Researcher: Which surface of the target, a DUF4279 domain-containing protein from Streptomyces, does this antibody Fv cover?

The target sequence is: MSTSLVVSGQEVDSASLLAELRLAGSDDFSSAKGVDVCSGPGWATLSVDERHSASADEQAAELVALLTPRRPALDALRKAGRSVKVDVAGVAESGSKLALSPGVLAGLAELGLPVTFTTVRASGEDEEDPLAWLG

The starting design is: VH: QVQLVQSGAEVKKPGASVKVSCKASGYTFTSYVMHWVRQAPGQGLEWMGYIWPSNGYAKYAQNFQDRVTMTRDTSISTAYMELSRLRSDDTAVYYCARDTDELYPTFLAYWGQGTTVTVSS VL: DIVMSQSPSSLSASVGDRVTITCKSSQSRTYGSMGKRLLAWYQQKPGKSPKLLIYWATIRASGVPDRFSGSGSGTDFTLTISSLQPEDFATYYCQQAGEELTFGQGTKLEIK

Computed backbone of the complex, before any changes:
């Protein structure tokens, strides 16, 4: 499970994201276990996963704490035409729960960060089909 | 259903340019990145770059940076790739391919049929 | 630049065999334990366009039979065909994403 700030649009990469958020050269954050930056074609992410914070709520709280003093940087990204949001990603199993506290929800709303939930079903040996018992 | 239909085969001389078209249908053209990938005869796949159709922003692979131009015409849902100063080793099949995901454009779910470009003296 | 190395370059196998193909990247392509693994697998038959099989390292694309599975993390990734069928003879490519997309050199799978 990981919770990510996702920035997408033109000329976005991990180095530019770190620079705009004033995180370039922040060794402790970027070297912390379970905290990663990643980029692909036209997107970059700053992610917190279960190695750093066990729950989606704790992961999102960490992002809110990091981003609250950096709201002007988020606004600048949006003004430059970039999409900025939070994505909560994990393996979906029947009966599993993802919970966000009122404080985290308020923090995300204050930062103007919409949230997506990405459920992933593994197709490999590591996971069984959660619907197999129905069949 | 998503469909990508490319222009027909081309035969060119060294030093010329080629412009390949890719007409998209079955989805909102401006919502997904379009990639270009080529494959020389008997060789593997080589990524050339992508374009965001919504605003025309393109990023090119380093090896093609000074020779490739990617454009689009949103009124006819068509992407274009132009490769200039052709050499014999540019002989390949050229593919357009649409990305899987609006949020994380990373993987190539839908491919055109390919356009064969032959460069010979 | 991230370099992708596939192994083996070619493979002969019989219908019904379990086949594994490996892909190694020069840098880690994994974010979190079940998060974003920036790797895909493609199948290409002679004269045809590539077809996406597996993305995010483990997720089967729509219409891909469940005998195909992906696994791995970090720098090491595997495509497995659990029971080889006649239509599976093809060339297989892995692909990573970062600033640029990079493909492995391919693995040709042939019928014995």
């Amino acid at each position: 499970m990981s919770t990510s700030l996702v920035v997408s649009g033109q000329e976005v990469d991990s180095a530019s994201l770190l620079a705009e958020l004033r995180l370039a050269g922040s060794d402790d954050f970027s070297s912390a276990k379970g905290v990663d930056v990643c980029s692909g074609p036209g997107w970059a992410t700053l992610s917190v996963d279960e190695r750093h914070s066990a729950s989606a709520d704790e992961q999102a709280a960490e992002l809110v704490a990091l981003l609250t003093p950096r709201r002007p940087a988020l606004d600048a990204l949006r003004k430059a035409g970039r999409s900025v949001k939070v994505d909560v990603a994990g393996v979906a199993e029947s009966g599993s729960k993802l919970a966000l506290s009122p404080g985290v929800l308020a923090g995300l709303a204050e930062l103007g960060l919409p949230v997506t939930f990405t459920t992933v079903r593994a197709s490999g040996e590591d996971e069984e089909d959660p619907l197999a018992w129905l069949g | 259903q998503v469909q990508l239909v490319q222009s027909g085969a081309e035969v060119k001389k060294p030093g010329a340019s080629v412009k390949v078209s890719c007409k998209a249908s079955g989805y909102t053209f401006t919502s997904y990145v379009m990639h270009w990938v080529r494959q020389a005869p008997g060789q593997g796949l080589e990524w050339m770059g992508y374009i965001w159709p919504s605003n025309g922003y393109a990023k090119y692979a380093q090896n093609f940076q000074d020779r490739v131009t990617m454009t689009r015409d949103t009124s006819i849902s068509t992407a274009y790739m132009e490769l200039s100063r052709l050499r014999s080793d540019d002989t390949a099949v050229y593919y357009c391919a649409r990305d899987t995901d609006e949020l994380y454009p990373t993987f190539l779910a839908y491919w055109g049929q390919g356009t064969t470009v032959t460069v010979s003296s | 630049d991230i370099v992708m190395s596939q192994s083996p370059s070619s493979l002969s196998a019989s219908v019904g065999d379990r086949v594994t193909i490996t892909c190694k990247s020069s840098q880690s392509r994994t974010y979190g334990s079940m998060g974003k693994r920036l790797l895909a697998w493609y199948q290409q038959k002679p004269g045809k366009s590539p077809k996406l099989l597996i993305y995010w390292a483990t997720i089967r694309a729509s219409g891909v039979p469940d005998r195909f599975s992906g696994s791995g993390s970090g720098t090491d990734f595997t495509l497995t065909i659990s029971s080889l069928q006649p239509e599976d003879f093809a060339t297989y490519y892995c692909q990573q994403a970062g600033e640029e997309l990079t493909f492995g050199q391919g693995t040709k799978l042939e019928i014995k």

Modeller: It covers a set of strands and their adjoining loops, around target Cys38, Pro41 and Trp43. Numbering is sequential along each chain. All structures and outcomes here are computed, and none is confirmed by experiment.

Researcher: The first variant has lysine in place of heavy-chain Pro105 and histidine in place of light-chain Ser33. What happens?

Modeller: The proline rests against target Trp43 and hydrogen-bonds to it through its backbone, while the serine grazes target Met1, Asp49 and Glu50. The pair brings a predicted gain and becomes the baseline. In a shifted pose, the lysine still lies against Trp43 and the histidine meets target Arg51. The added reach may help, but neither replacement is isolated.

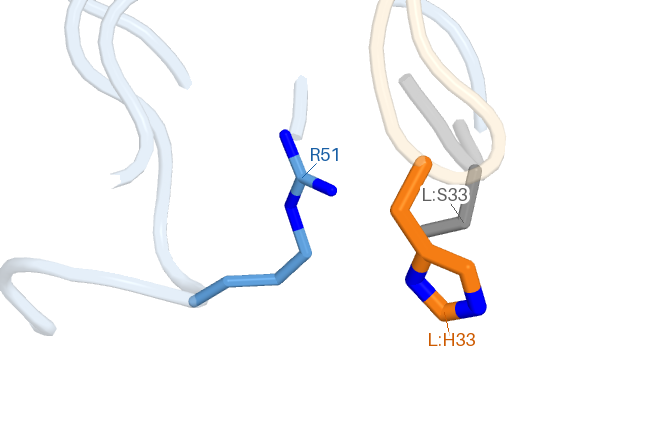
Histidine (orange) in place of light-chain Ser33 (gray), by target Arg51 (blue), with the old binder laid onto the new pose. Throughout, dashed lines are the polar contacts of just the one model drawn; the text follows the consensus of the predictions, so the two can differ.

Researcher: What about threonine in place of heavy-chain Asn55, proline in place of heavy-chain Thr106, alanine in place of light-chain Gly35 and aspartate in place of light-chain Glu99?

Modeller: On the target, the asparagine brushes Gln10, the threonine hydrogen-bonds to Trp43, the glycine skims Ala132 and Trp133, and the glutamate sits near the like-charged Asp13. The predicted loss is large. No reliable pose emerges, so the cause stays open.

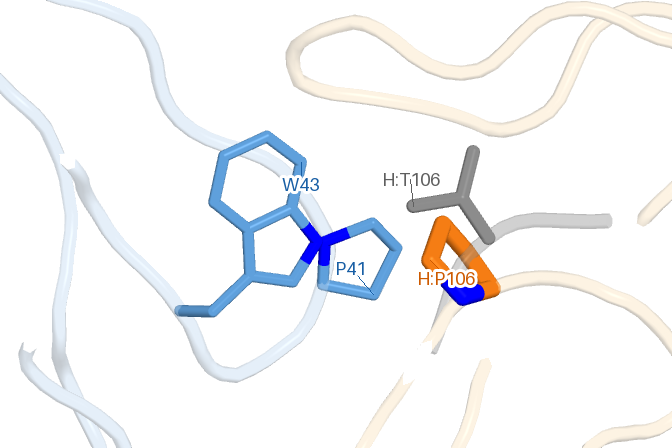
Proline in place of heavy-chain Thr106, with target Pro41 and Trp43.

Researcher: And histidine in place of light-chain Gly32?

Modeller: The glycine only grazes target Asp36 and Arg51. This variant is less likely to bind, by the model, and is dropped. Its placement is uncertain, so no contacts explain the result.

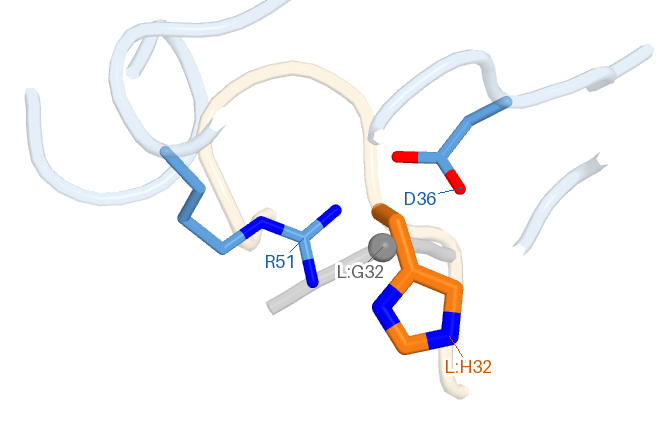
Histidine in place of light-chain Gly32, laid onto the earlier pose by target Asp36 and Arg51.

Researcher: Take proline in place of heavy-chain Tyr104, arginine in place of light-chain Tyr31 and leucine in place of light-chain Gly35.

Modeller: The heavy-chain tyrosine lies against target Trp43 and Thr45, the light-chain tyrosine covers target Cys38, and the glycine skims target Ala132 and Trp133. A large predicted loss follows, with no dependable pose. Removing both aromatic rings from the interface is a plausible cause.

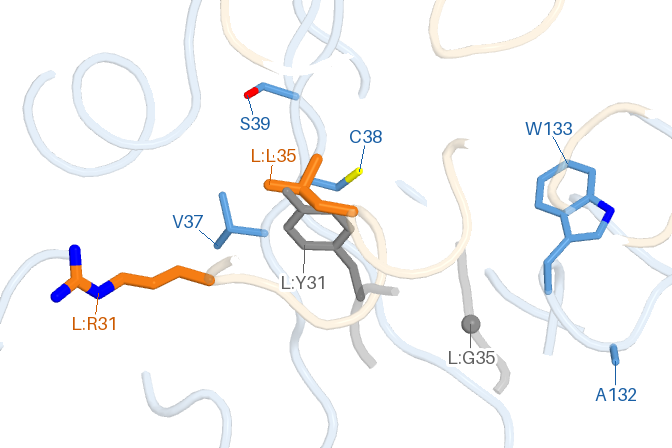
Arginine in place of light-chain Tyr31 and leucine in place of light-chain Gly35, laid onto the earlier pose by target Cys38, Ala132 and Trp133.

Researcher: How does phenylalanine in place of light-chain Tyr31 fare?

Modeller: That tyrosine sits on target Cys38. Removing its hydroxyl gives a predicted gain and a new baseline. The ring stays on Cys38 as the pose adjusts, and the backbone of light-chain His33 gains a hydrogen bond to target Asp49. A less polar ring probably suits this patch.

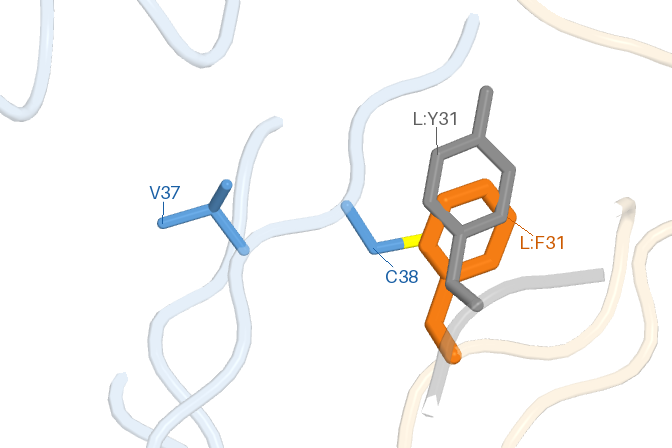
Phenylalanine in place of light-chain Tyr31, with target Val37 and Cys38.

Researcher: Consider methionine in place of heavy-chain Trp52, histidine in place of light-chain Gly32, tyrosine in place of light-chain Met34 and aspartate in place of light-chain Thr58.

Modeller: The tryptophan touches target Gly9, and the glycine's backbone now hydrogen-bonds to target Asp36. The other two have no consistent partner. By the model, this variant is far more likely to bind, and all four replacements carry forward.

The pose moves, and the new methionine meets target Gly9 and Gly42. The histidine hydrogen-bonds to target Asp49 and Arg51, and through its backbone to target Ser2. The tyrosine covers target Ala89, Thr118 and Val120, while the aspartate hydrogen-bonds to target Ser123. A polar ring among charges and an aromatic ring on a largely nonpolar patch both make chemical sense, though neither earns separate credit. The same histidine alone gives a loss on the earlier baseline, so its effect seems to depend on its surroundings.

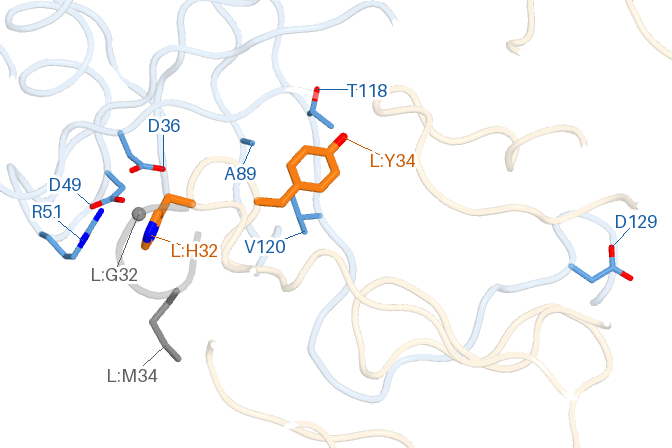
Histidine in place of light-chain Gly32 and tyrosine in place of light-chain Met34, with target Asp49, Arg51, Ala89, Thr118 and Val120.

Researcher: What does arginine in place of light-chain His33 do?

Modeller: This histidine now hydrogen-bonds to target Ser2, Ser4 and Asp87 and leans on target Ala89. Replacing it causes a large predicted loss, and no trustworthy pose remains. Arginine could in principle pair with Asp87, but this site probably needs the geometry of the compact ring.

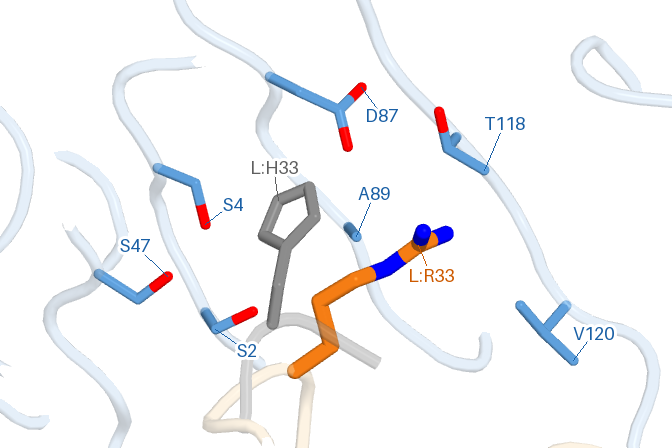
Arginine in place of light-chain His33, with target Ser2, Ser4, Asp87 and Ala89.

Researcher: What about phenylalanine in place of heavy-chain Val33, tryptophan in place of heavy-chain Tyr57 and aspartate in place of light-chain Glu99?

Modeller: On the target, the valine touches Pro41 and the tyrosine Gln10 and Glu11, while the glutamate lies against Asp13 and hydrogen-bonds to Ser39 and the Ser14 backbone. The result is a predicted gain, making this the baseline.

With the pose shifted, the phenylalanine rests on target Pro41 and the tryptophan on target Gln10. The aspartate adds hydrogen bonds to target Ser14 and Ser39, although the like charge remains close. A shorter acid may fit those serines better, but the larger rings could matter too.

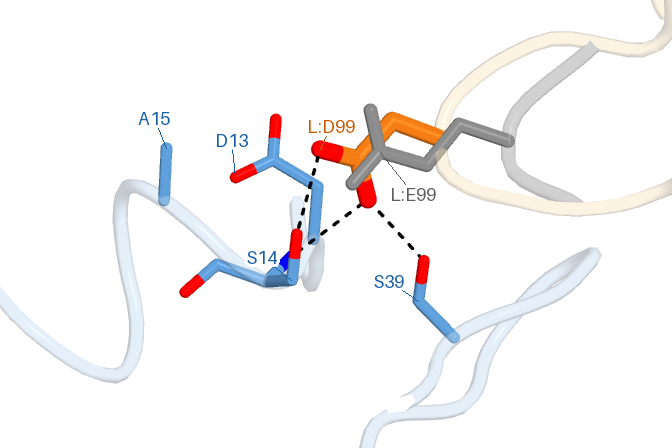
Aspartate in place of light-chain Glu99, with target Asp13, Ser14 and Ser39.

Researcher: And glycine in place of heavy-chain Thr106?

Modeller: The threonine now makes only glancing contact with target Pro41 and Trp43. The model rates the variant more likely to bind, so it is kept. Glycine itself hardly reaches Pro41, but heavy-chain Lys105 now meets that proline, and heavy-chain Met52 settles against target Gly9 and Gln10. Extra room or backbone freedom may let other residues sit closer.

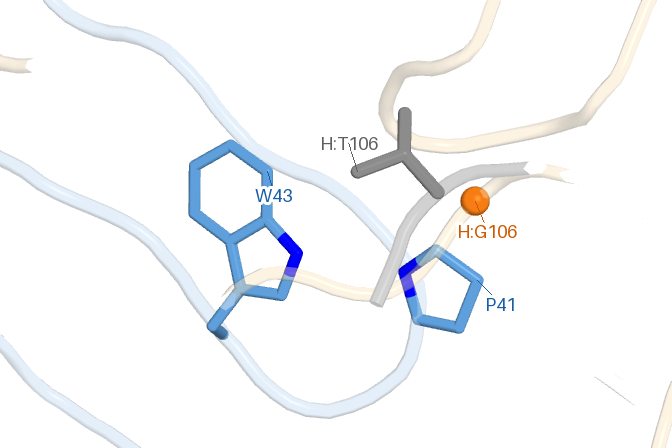
Glycine in place of heavy-chain Thr106, with target Pro41 and Trp43.

Researcher: Take glutamate in place of heavy-chain Tyr104 and phenylalanine in place of light-chain Lys36.

Modeller: The tyrosine leans on target Trp43, and the lysine hydrogen-bonds to the backbone of target Arg121. This is a large predicted loss, with no settled pose. Phenylalanine's side chain cannot make that bond, and glutamate would bring negative charge near target Trp43 and Asp87. Either could be responsible.

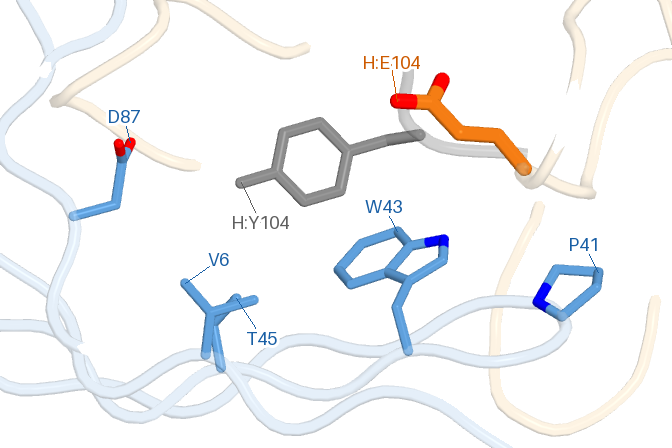
Glutamate in place of heavy-chain Tyr104, laid onto the earlier pose by target Trp43, Thr45 and Asp87.

Researcher: How about three light-chain replacements: asparagine in place of Phe31, tyrosine in place of His32 and glutamate in place of Gly98?

Modeller: On the target, the phenylalanine spans Cys38, Trp43 and Thr45, the histidine hydrogen-bonds to Arg51, and the glycine skims Ser39, Gly40 and Pro41. Binding is much less likely, by the model. In the altered pose, the asparagine keeps only target Cys38, which the glutamate also touches. The tyrosine hydrogen-bonds to target Ser47, but light-chain His33 loses its bond to target Ser4, and heavy-chain Lys59 its salt bridge with target Asp13. Lost aromatic cover and crowding at the former glycine are both plausible causes.

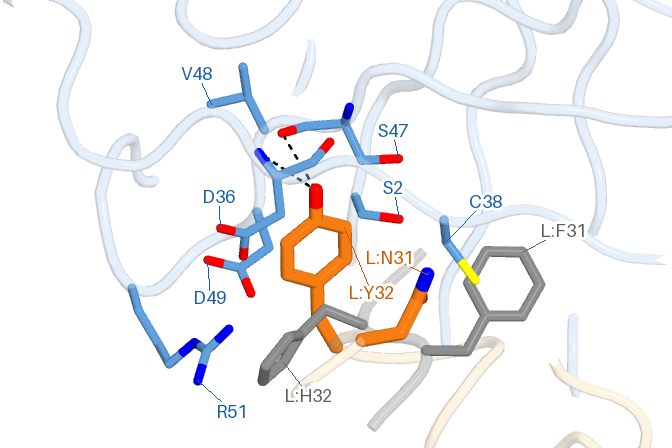
Tyrosine in place of light-chain His32 and asparagine in place of light-chain Phe31, with target Cys38, Ser47, Asp49 and Arg51.

Researcher: What happens with valine in place of heavy-chain Tyr104?

Modeller: The tyrosine's partner is target Trp43. This single replacement brings a large predicted loss. Valine still touches Trp43 and adds target Leu131, but light-chain Leu38 leaves target Cys38, and the backbone of light-chain Asp99 loses its bond to target Ser39. Being hydrophobic is apparently not enough, and the ring's size or shape may matter.

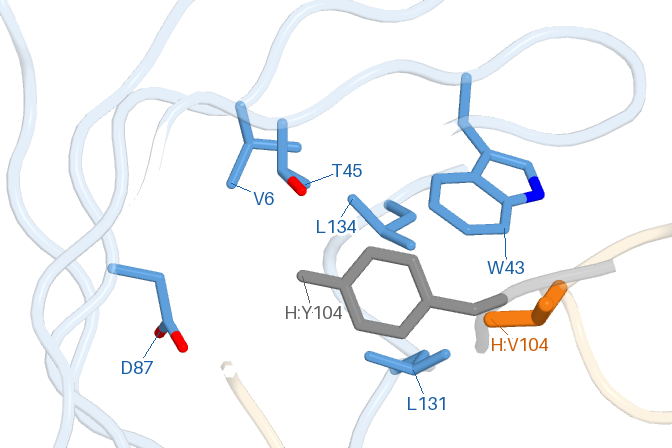
Valine in place of heavy-chain Tyr104, with target Trp43, Asp87 and Leu131.

Researcher: Consider methionine in place of heavy-chain Tyr50, isoleucine in place of light-chain Phe31 and tyrosine in place of light-chain Leu101.

Modeller: The old tyrosine and leucine both contact target Pro41, with the tyrosine also hydrogen-bonding to the backbone of target Gly42. The phenylalanine covers target Cys38, Trp43 and Thr45. The model finds this variant far less likely to bind and cannot place it with confidence. Reshaping so much around one target loop may spoil the fit.

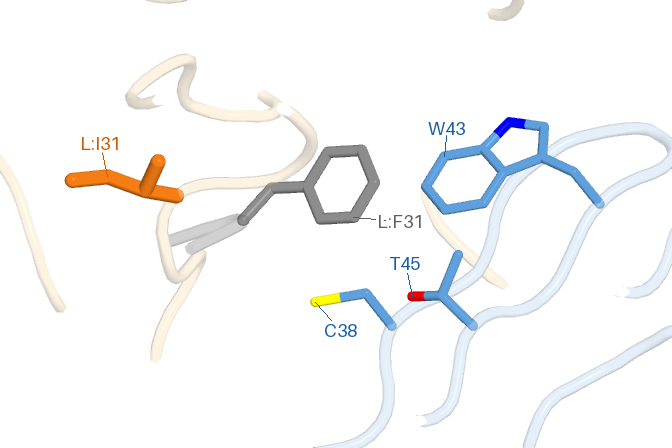
Isoleucine in place of light-chain Phe31, laid onto the earlier pose by target Cys38, Trp43 and Thr45.

Researcher: What about isoleucine in place of heavy-chain Leu103, prolines in place of heavy-chain Tyr104 and Lys105, and serine in place of light-chain His32?

Modeller: On the target, the leucine brushes Thr118, the tyrosine rests on Trp43, and the histidine bonds to Arg51. The lysine touches target Pro41, and its backbone hydrogen-bonds to Trp43. The predicted loss is large. As the pose shifts, both prolines touch Trp43 without that bond, the isoleucine reaches target Asp126, Pro130 and Trp133, and the serine bonds to target Asp36. Adjacent prolines may constrain the loop unfavorably, though their share is unknown.

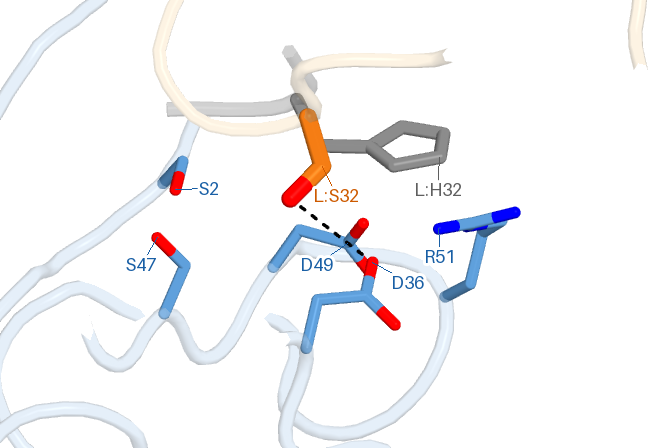
Serine in place of light-chain His32, with target Asp36, Asp49 and Arg51.

Researcher: And glutamine in place of light-chain Gly98?

Modeller: The glycine lightly touches target Ser39, Gly40 and Pro41. Adding the side chain produces a large predicted loss. Glutamine meets target Cys38, the pose moves, and light-chain Phe31 comes off target Cys38 and Trp43. It seems to take space that the ring needs.

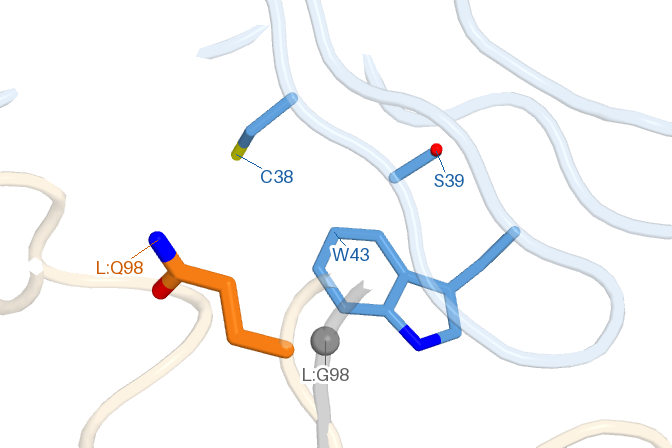
Glutamine in place of light-chain Gly98, by target Cys38, Ser39 and Trp43, with the old binder laid onto the new pose.

Researcher: Which design is best overall?

Modeller: The baseline reached with glycine in place of heavy-chain Thr106. It also carries heavy-chain Phe33, Met52, Trp57 and Lys105, and light-chain Phe31, His32, His33, Tyr34, Asp58 and Asp99. Its interface is confidently modelled, and its predicted gain over the start is large.

Its sequence is: VH: QVQLVQSGAEVKKPGASVKVSCKASGYTFTSYFMHWVRQAPGQGLEWMGYIMPSNGWAKYAQNFQDRVTMTRDTSISTAYMELSRLRSDDTAVYYCARDTDELYKGFLAYWGQGTTVTVSS VL: DIVMSQSPSSLSASVGDRVTITCKSSQSRTFHHYGKRLLAWYQQKPGKSPKLLIYWADIRASGVPDRFSGSGSGTDFTLTISSLQPEDFATYYCQQAGDELTFGQGTKLEIK

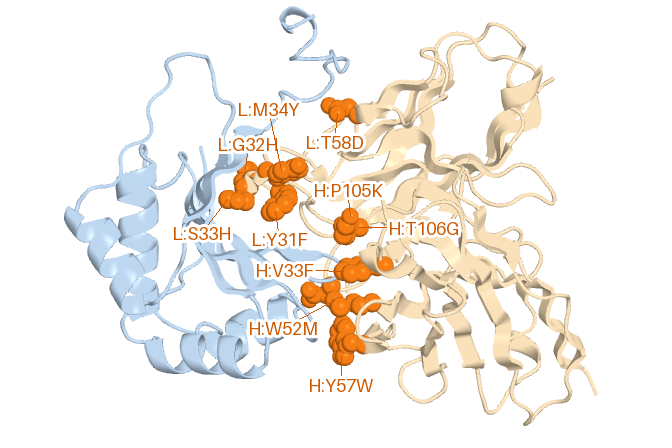
The final complex, with the target pale blue, the binder pale orange and side chains that differ from the start as orange spheres.

Researcher: So what does this target want from a binder?

Modeller: The predictions favor aromatic and nonpolar cover over target Cys38, Pro41 and Trp43, supplied by light-chain Phe31, Leu38 and Leu101 and heavy-chain Phe33, Tyr50 and Tyr104. Around that core they favor compact hydrogen-bonding groups: light-chain His33 at target Ser2, Ser4 and Asp87, light-chain His32 at target Arg51, and light-chain Asp99 at target Ser14 and Ser39. The last two show gains only alongside other replacements. Glycine is preferred at heavy-chain 106 and light-chain 98, probably to leave room. The predictions argue against arginine at light-chain 33, a long side chain at light-chain 98, and removing the ring at heavy-chain 104 or, less certainly, light-chain 31.